User: The target is bacterial NrdH-redoxin: MSPPQNVKKPLLSAGNWANQPPAHRVTLLTKDGCHLCEDARAVVTAACRDTGSEFTEVDITTDSALLRDYANYIPVVFVDGAPWDQLRIDEQRLRNMLG
The starting nanobody, numbered sequentially, is: QVQLQESGGGLVQAGGSLRLSCAASGSISGLKSVDWDRQAPGKQRELVATINAFGGTNYADSVKGRFTISRDNAKNTVYLQMNSLKPEDTAVYYCNAARISPGGERTDYWGQGTQVTVSS

Folding the sequences together gives this model.
Amino acid sequence: MSPPQNVKKPLLSAGNWANQPPAHRVTLLTKDGCHLCEDARAVVTAACRDTGSEFTEVDITTDSALLRDYANYIPVVFVDGAPWDQLRIDEQRLRNMLG
Amino acid sequence: QVQLQESGGGLVQAGGSLRLSCAASGSISGLKSVDWDRQAPGKQRELVATINAFGGTNYADSVKGRFTISRDNAKNTVYLQMNSLKPEDTAVYYCNAARISPGGERTDYWGQGTQVTVSS
């Protein structure tokens, strides 16, 4: 099976012709109505944009095991599949991790 | 792929203790959760205890105060300390894990199970 033809390219700092993989992949666990999650989303968005990383946001209400395990910990940040931080996400620390 | 292997099951007198181990072939620090389930003959499989990536725990009411789940990331092992065992705790105990990928997709891993038998 061929890979999907409709793959989005990451933002890159340098103008090159070739696709470049993201520097890191961040996973952000959240839910609607979570004010800390709004703050974390802004931090993660800016940090990923500026470091050439990308992120995926996961709504924990869509999975009962995620809700059970993480409802008291959101927002939760995983970097490259590893747990990194929770609740109040410090932008400079994240940039240092991604940069 | 993470592979899980349970150990520590056996026969024990009521009131006794056992410690189950769940050894993983890969790092458990990246797993969103590791669970212990159990299934007694003729009964539905039930969640016993769970531990998340940050060490947060949850327990079934039937074992709360008697069982303790813990993890040792350096040894890639999760434990279930079972104290004050009752005949009703007799079951096959399963270690299960879940990972969330960087892309947000869930992958589940299952162990083979270890028998715990509590005699009166």

Advisor: All structures and binding changes discussed here are computed predictions, not laboratory measurements.

User: I only have budget for variants that improve binding. Does G56Q qualify?

Advisor: It doesn't; predicted binding goes down. Glutamine adds a polar side chain to CDR2, but neither version is placed on the target with confidence, so contacts can't explain the drop.

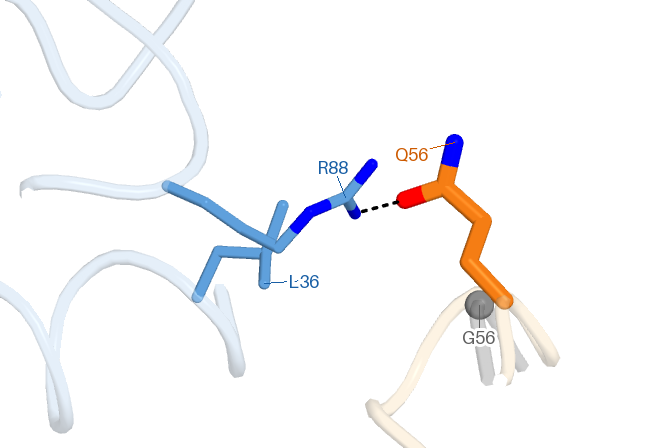
G56Q near target L36 and R88, with the old binder overlaid on the new pose; the old side chain is gray, the new one orange and target residues blue. Each close-up shows one of several predicted models, with close polar atoms joined by dashes; the text goes by what most predictions agree on, which may be fewer bonds.

User: Would N52F hurt the binder's grip on the target?

Advisor: Yes, it is expected to weaken binding. An aromatic ring replaces a small amide in CDR2, and the pose remains uncertain.

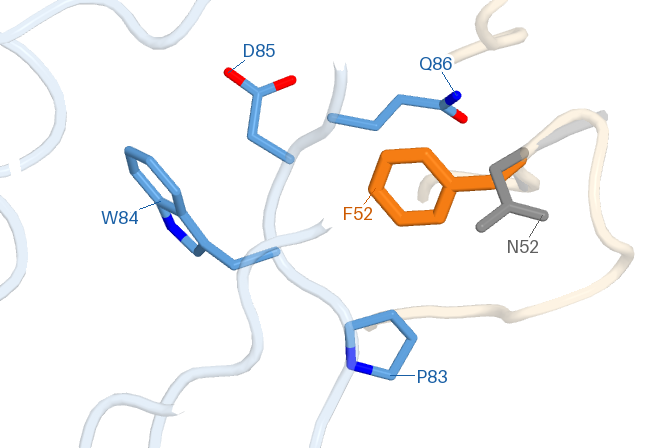
N52F near target P83, W84, D85 and Q86, with the old binder overlaid on the new pose.

User: Predict the consequence of T50Y for target engagement.

Advisor: Probably weaker engagement. Tyrosine is much bulkier than this CDR2 threonine, but without a reliable pose I can't tell whether size is the cause.

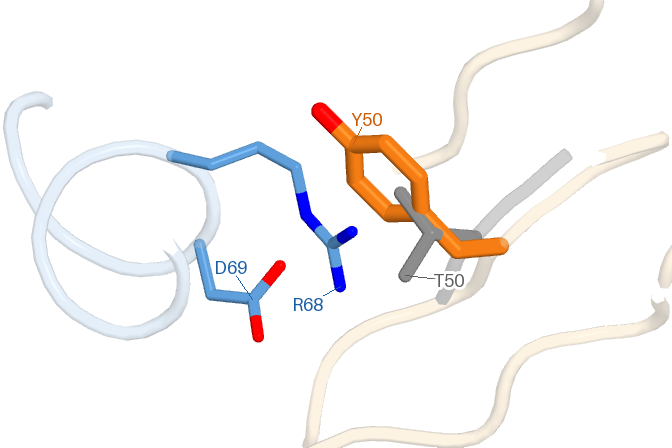
T50Y with target R68 and D69.

User: Does F54N make this a better or a worse binder?

Advisor: A worse one, by prediction. CDR2 gives up a large hydrophobic surface, though there are no dependable contacts to compare.

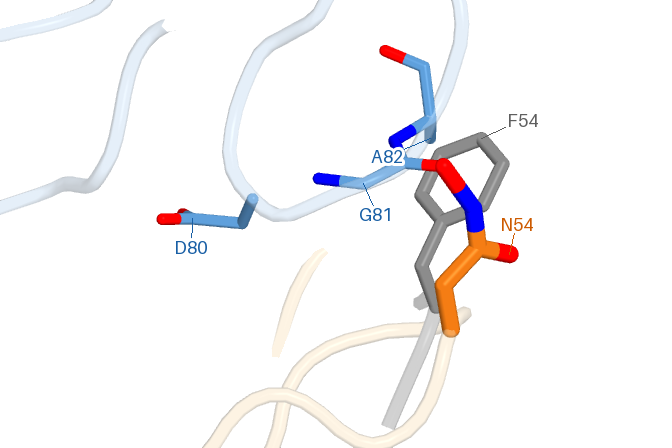
F54N near target D80, G81 and A82, with the old binder overlaid on the new pose.

User: True or false: relative to the parent sequence, P102W would favor binding.

Advisor: False; it is predicted to disfavor binding. Trading a rigid CDR3 proline for a broad tryptophan leaves the binder's placement unresolved.

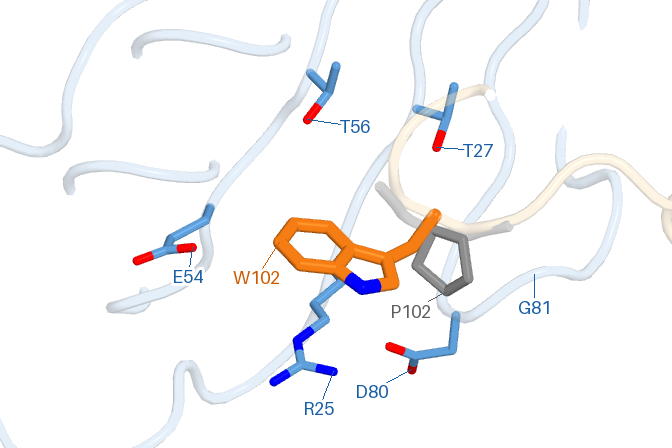
P102W with target residues including R25, T27, D80 and G81.

User: Does G103S help or hurt?

Advisor: It hurts, as modelled. Serine allows this CDR3 position fewer backbone shapes than glycine, but the pose is too uncertain to confirm a cause.

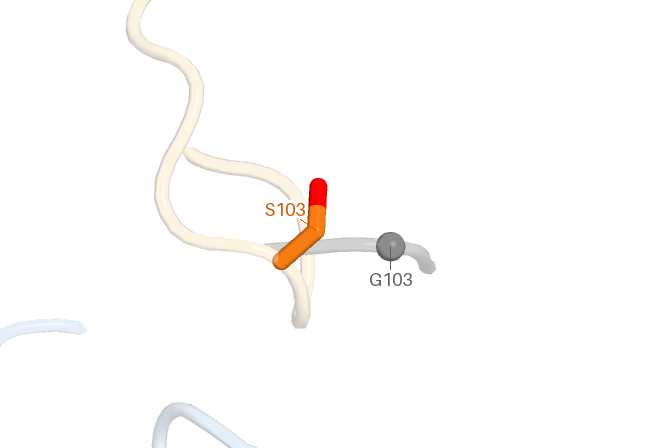
G103S, with the old binder overlaid on the new pose and no target residue close enough to draw.

User: Does T50V make the cut for improved binding?

Advisor: It doesn't; computed binding falls. Valine keeps threonine's shape while replacing its hydroxyl with a methyl, and again no trustworthy pose emerges. The starting design remains the parent sequence.

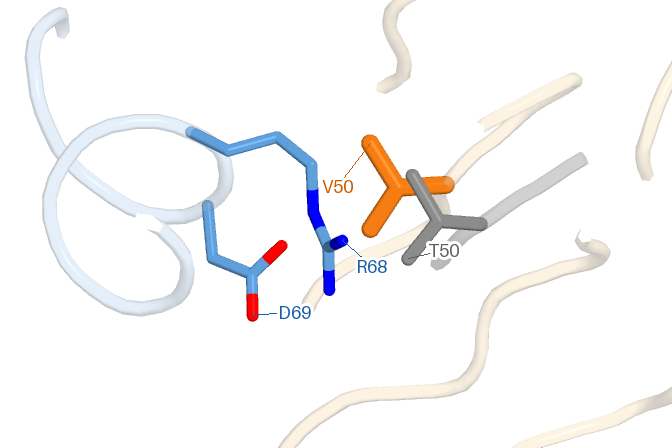
T50V with target R68 and D69.

User: Would N52L loosen the binder's hold?

Advisor: No, it is predicted to improve it. Where the asparagine version has no settled placement, L52 rests against target D69, Y70 and Y73. A branched hydrophobic side chain plausibly fits beside those tyrosine rings better than either an amide or a rigid phenylalanine. N52L joins the parent sequence.

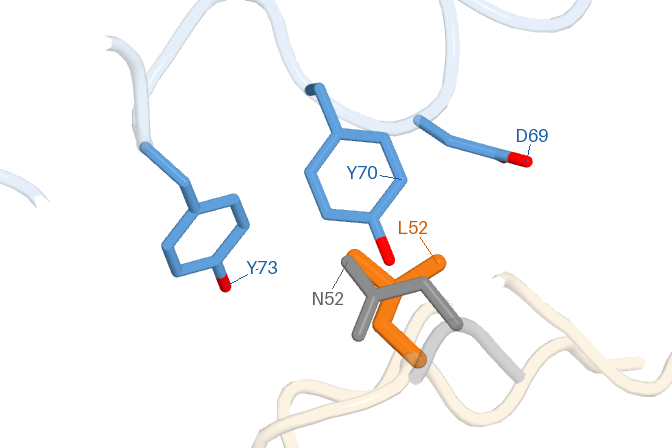
N52L with target D69, Y70 and Y73.

User: With L52 in place, what does G56Q do to engagement?

Advisor: Probably much weaker engagement. In the parent sequence, G56 just grazes target Y73; with glutamine, the binder can no longer be placed reliably. That slight contact doesn't explain so large a loss.

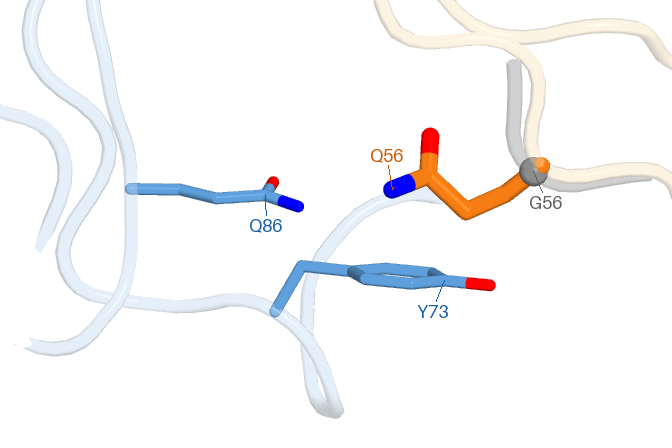
G56Q with target Y73 and Q86, the variant overlaid on the earlier design's pose.

User: Does K32V give a better or a worse binder?

Advisor: A far better binder, in the prediction. In CDR1, K32 lies against target L66, Y70 and F78 and forms a salt bridge with D69, but it also sits near the positive R68. V32 gives up the salt bridge and escapes the like charge, while keeping contact with Y70 and F78 and the backbone hydrogen bond to Y70. I infer that this largely hydrophobic patch prefers a compact, uncharged side chain. The parent sequence is now K32V/N52L.

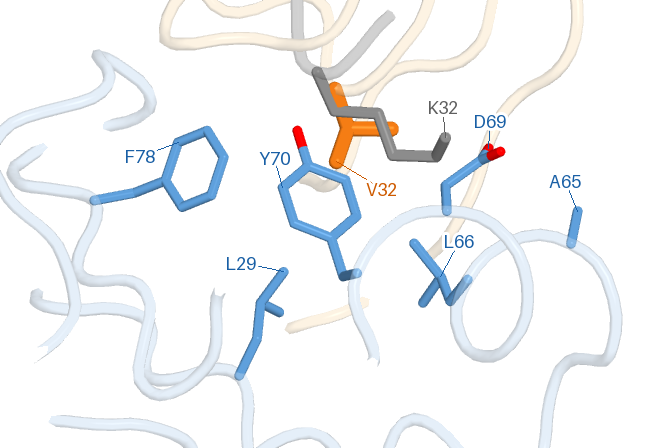
K32V with target L29, A65, L66, D69, Y70 and F78.

User: True or false: L52F would favor binding.

Advisor: False; it is expected to disfavor binding strongly. L52 fits against target D69, Y70 and Y73, whereas F52 leaves the pose in doubt. Phenylalanine has now lost to both asparagine and leucine, suggesting that shape matters here as well as hydrophobicity.

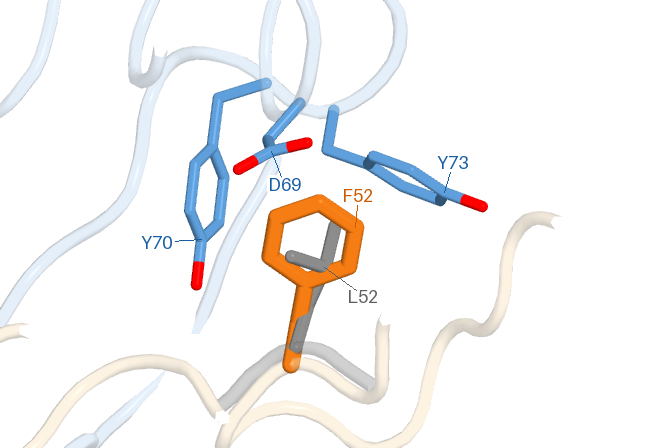
L52F with target D69, Y70 and Y73, the variant overlaid on the earlier design's pose.

User: Does T50R help or hurt?

Advisor: It hurts badly, as modelled. T50 only brushes target R68 and D69. With arginine the pose shifts, and R50 hydrogen-bonds to the backbone of target W84 while approaching the positive R93. Binder D35 loses its salt bridge to target R68, along with its unfavorable closeness to D69, and binder L47 loses contact with R68. Since tyrosine and valine also fare worse, this position may need to be both small and polar.

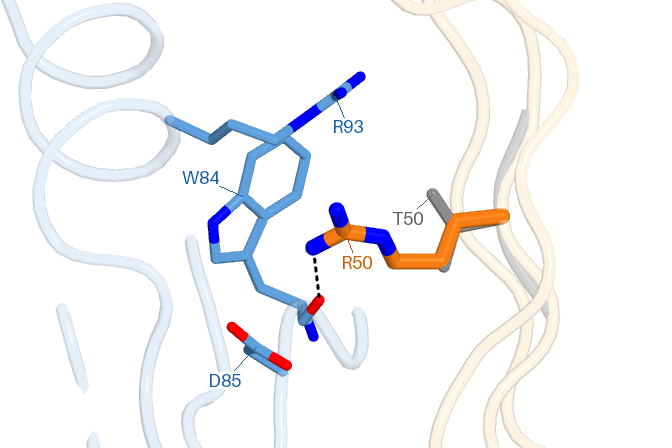
T50R with target W84, D85 and R93, with the old binder overlaid on the new pose.

User: Does G56Q earn a place in my budget on the K32V/N52L background?

Advisor: It does; predicted binding goes up. Glycine scarcely reaches target Y73, but Q56 lies against it and hydrogen-bonds to target Q86, although binder P102 loses contact with target G81. This change loses on both K32 backgrounds, so V32 may steady the pose enough for glutamine to use these partners. G56Q joins the parent sequence.

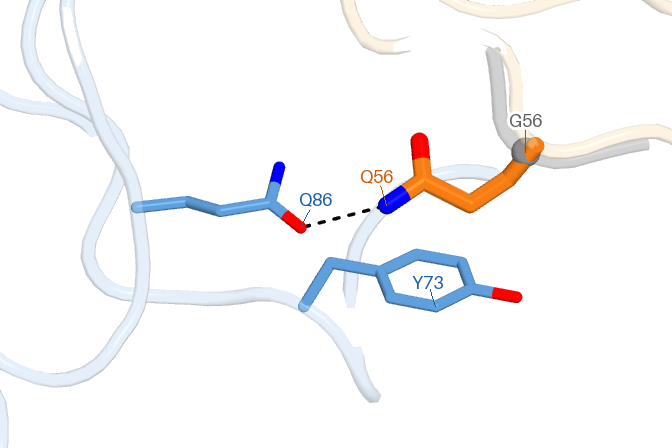
G56Q with target Y73 and Q86.

User: Would V32F hurt the binder's grip?

Advisor: Yes, binding is predicted to weaken. Both residues contact target L66, Y70 and F78 and keep the backbone hydrogen bond to Y70. Elsewhere, binder I100 gains target F78 and binder P102 gains D80 and G81, but binder A53 loses F78. The ring may be too bulky, displacing a neighbor from the shared patch.

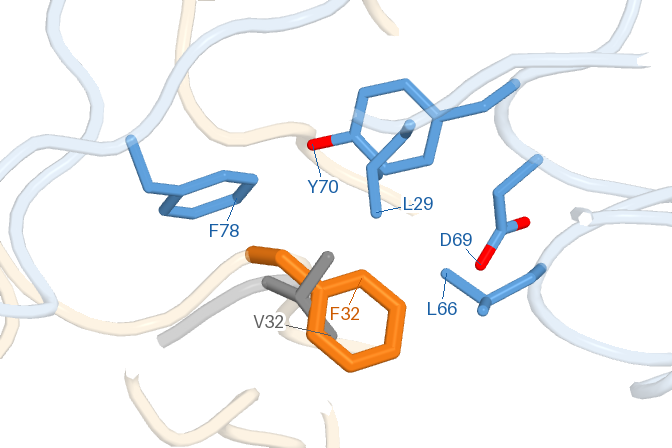
V32F with target L29, L66, D69, Y70 and F78.

User: Predict the consequence of S29H for engagement.

Advisor: Probably no real change. In CDR1, S29 skims target P83, and H29 makes fuller contact with it. That contact seems too peripheral to matter, and the parent sequence keeps serine.

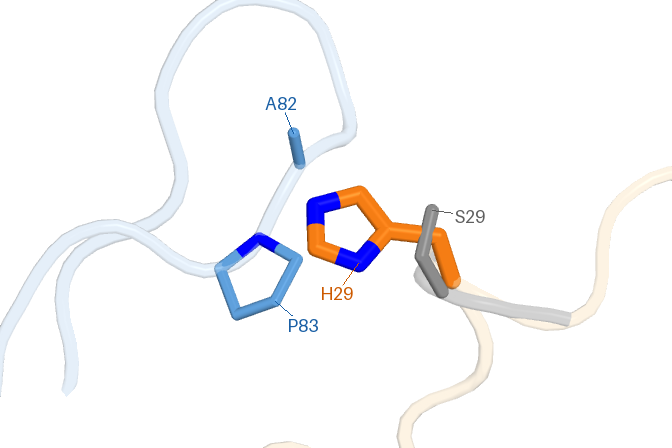
S29H with target A82 and P83.

User: Does D35E make the binder better or worse?

Advisor: Neither; predicted binding stays comparable. Both acids at this CDR1 position form a salt bridge with target R68. Glutamate also avoids aspartate's closeness to the negative target D69, without evident benefit. The salt bridge appears to tolerate either length, and D35 stays.

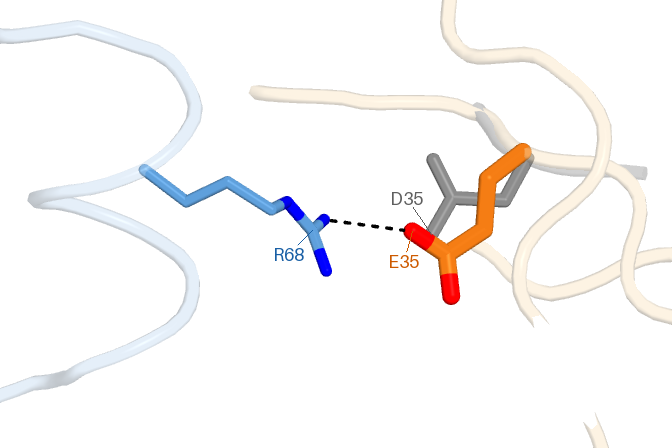
D35E with target R68.

User: True or false: I100V would favor binding.

Advisor: False; computed binding drops sharply. In CDR3, I100 lightly touches target T27, V58 and L66. The shorter V100 settles against L66 alone, while binder V32 loses its contact with L66. Isoleucine's extra carbon may support the surrounding packing, though the contacts hardly account for the size of the loss. I100 stays.

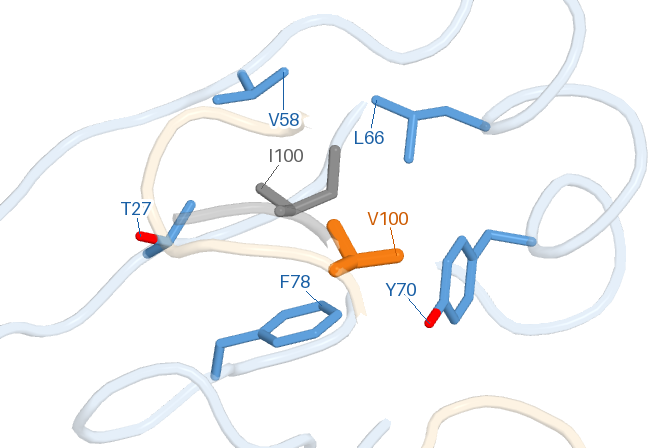
I100V with target T27, V58, L66, Y70 and F78.

User: Does V32L help or hurt?

Advisor: Neither, by prediction. Leucine keeps valine's contacts with target L66, Y70 and F78 and the backbone hydrogen bond. Binder I100 gains target F78 and binder P102 gains D80 and G81, while binder R106 loses its salt bridge to target D63. These shifts may cancel out. The site seems to accept either aliphatic residue, and V32 stays.

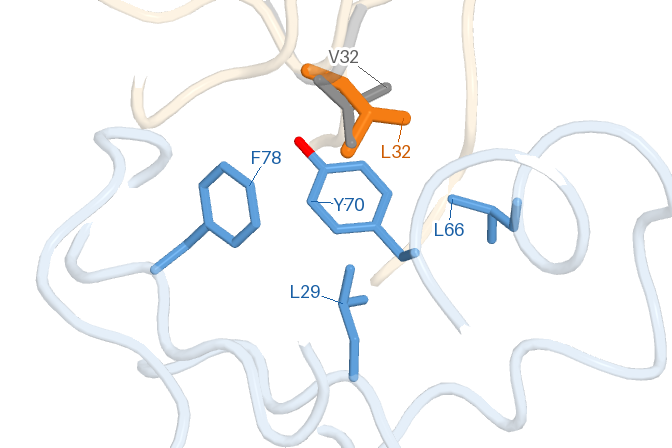
V32L with target L29, L66, Y70 and F78.

User: Which design comes out best overall?

Advisor: K32V/N52L/G56Q, which has a confidently modelled interface and far better predicted binding than the start: QVQLQESGGGLVQAGGSLRLSCAASGSISGLVSVDWDRQAPGKQRELVATILAFGQTNYADSVKGRFTISRDNAKNTVYLQMNSLKPEDTAVYYCNAARISPGGERTDYWGQGTQVTVSS

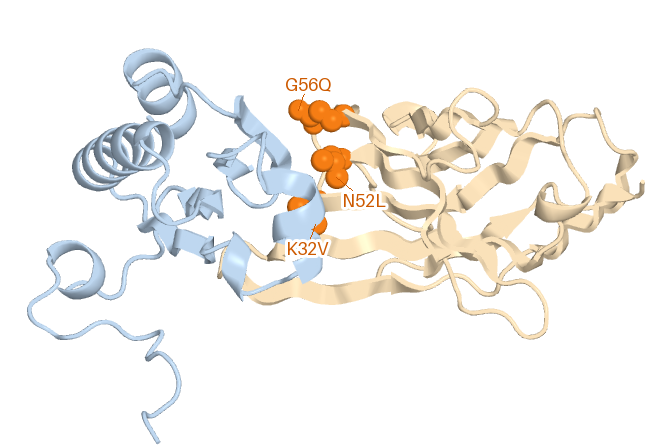
The final complex, with the target pale blue, the binder pale orange and the side chains changed by K32V/N52L/G56Q as orange spheres.

User: What does this target want from a binder?

Advisor: The predictions favor fitted hydrophobic contact around target L66, Y70, Y73 and F78. That means valine or leucine at binder position 32, leucine at 52 and isoleucine at 100. Binder A53 adds a backbone hydrogen bond to Y70 and contacts F78 and P83, while binder F54 covers target V76 and P83 through Q86.

Around that core, they favor polar partners. Binder position 35 takes either acid opposite target R68, which framework L47 also touches. Glutamine at 56 reaches target Y73 and Q86, but helps only once V32 accompanies L52. In CDR3, P102 meets target R25 and makes a backbone hydrogen bond to T27, and R106 pairs with target D63.

The predictions argue against lysine at binder position 32, phenylalanine at 32 or 52, shortening I100 to valine, and replacing T50 with tyrosine, valine or arginine. They also favor keeping F54, P102 and G103, though those are tested only where the pose is uncertain.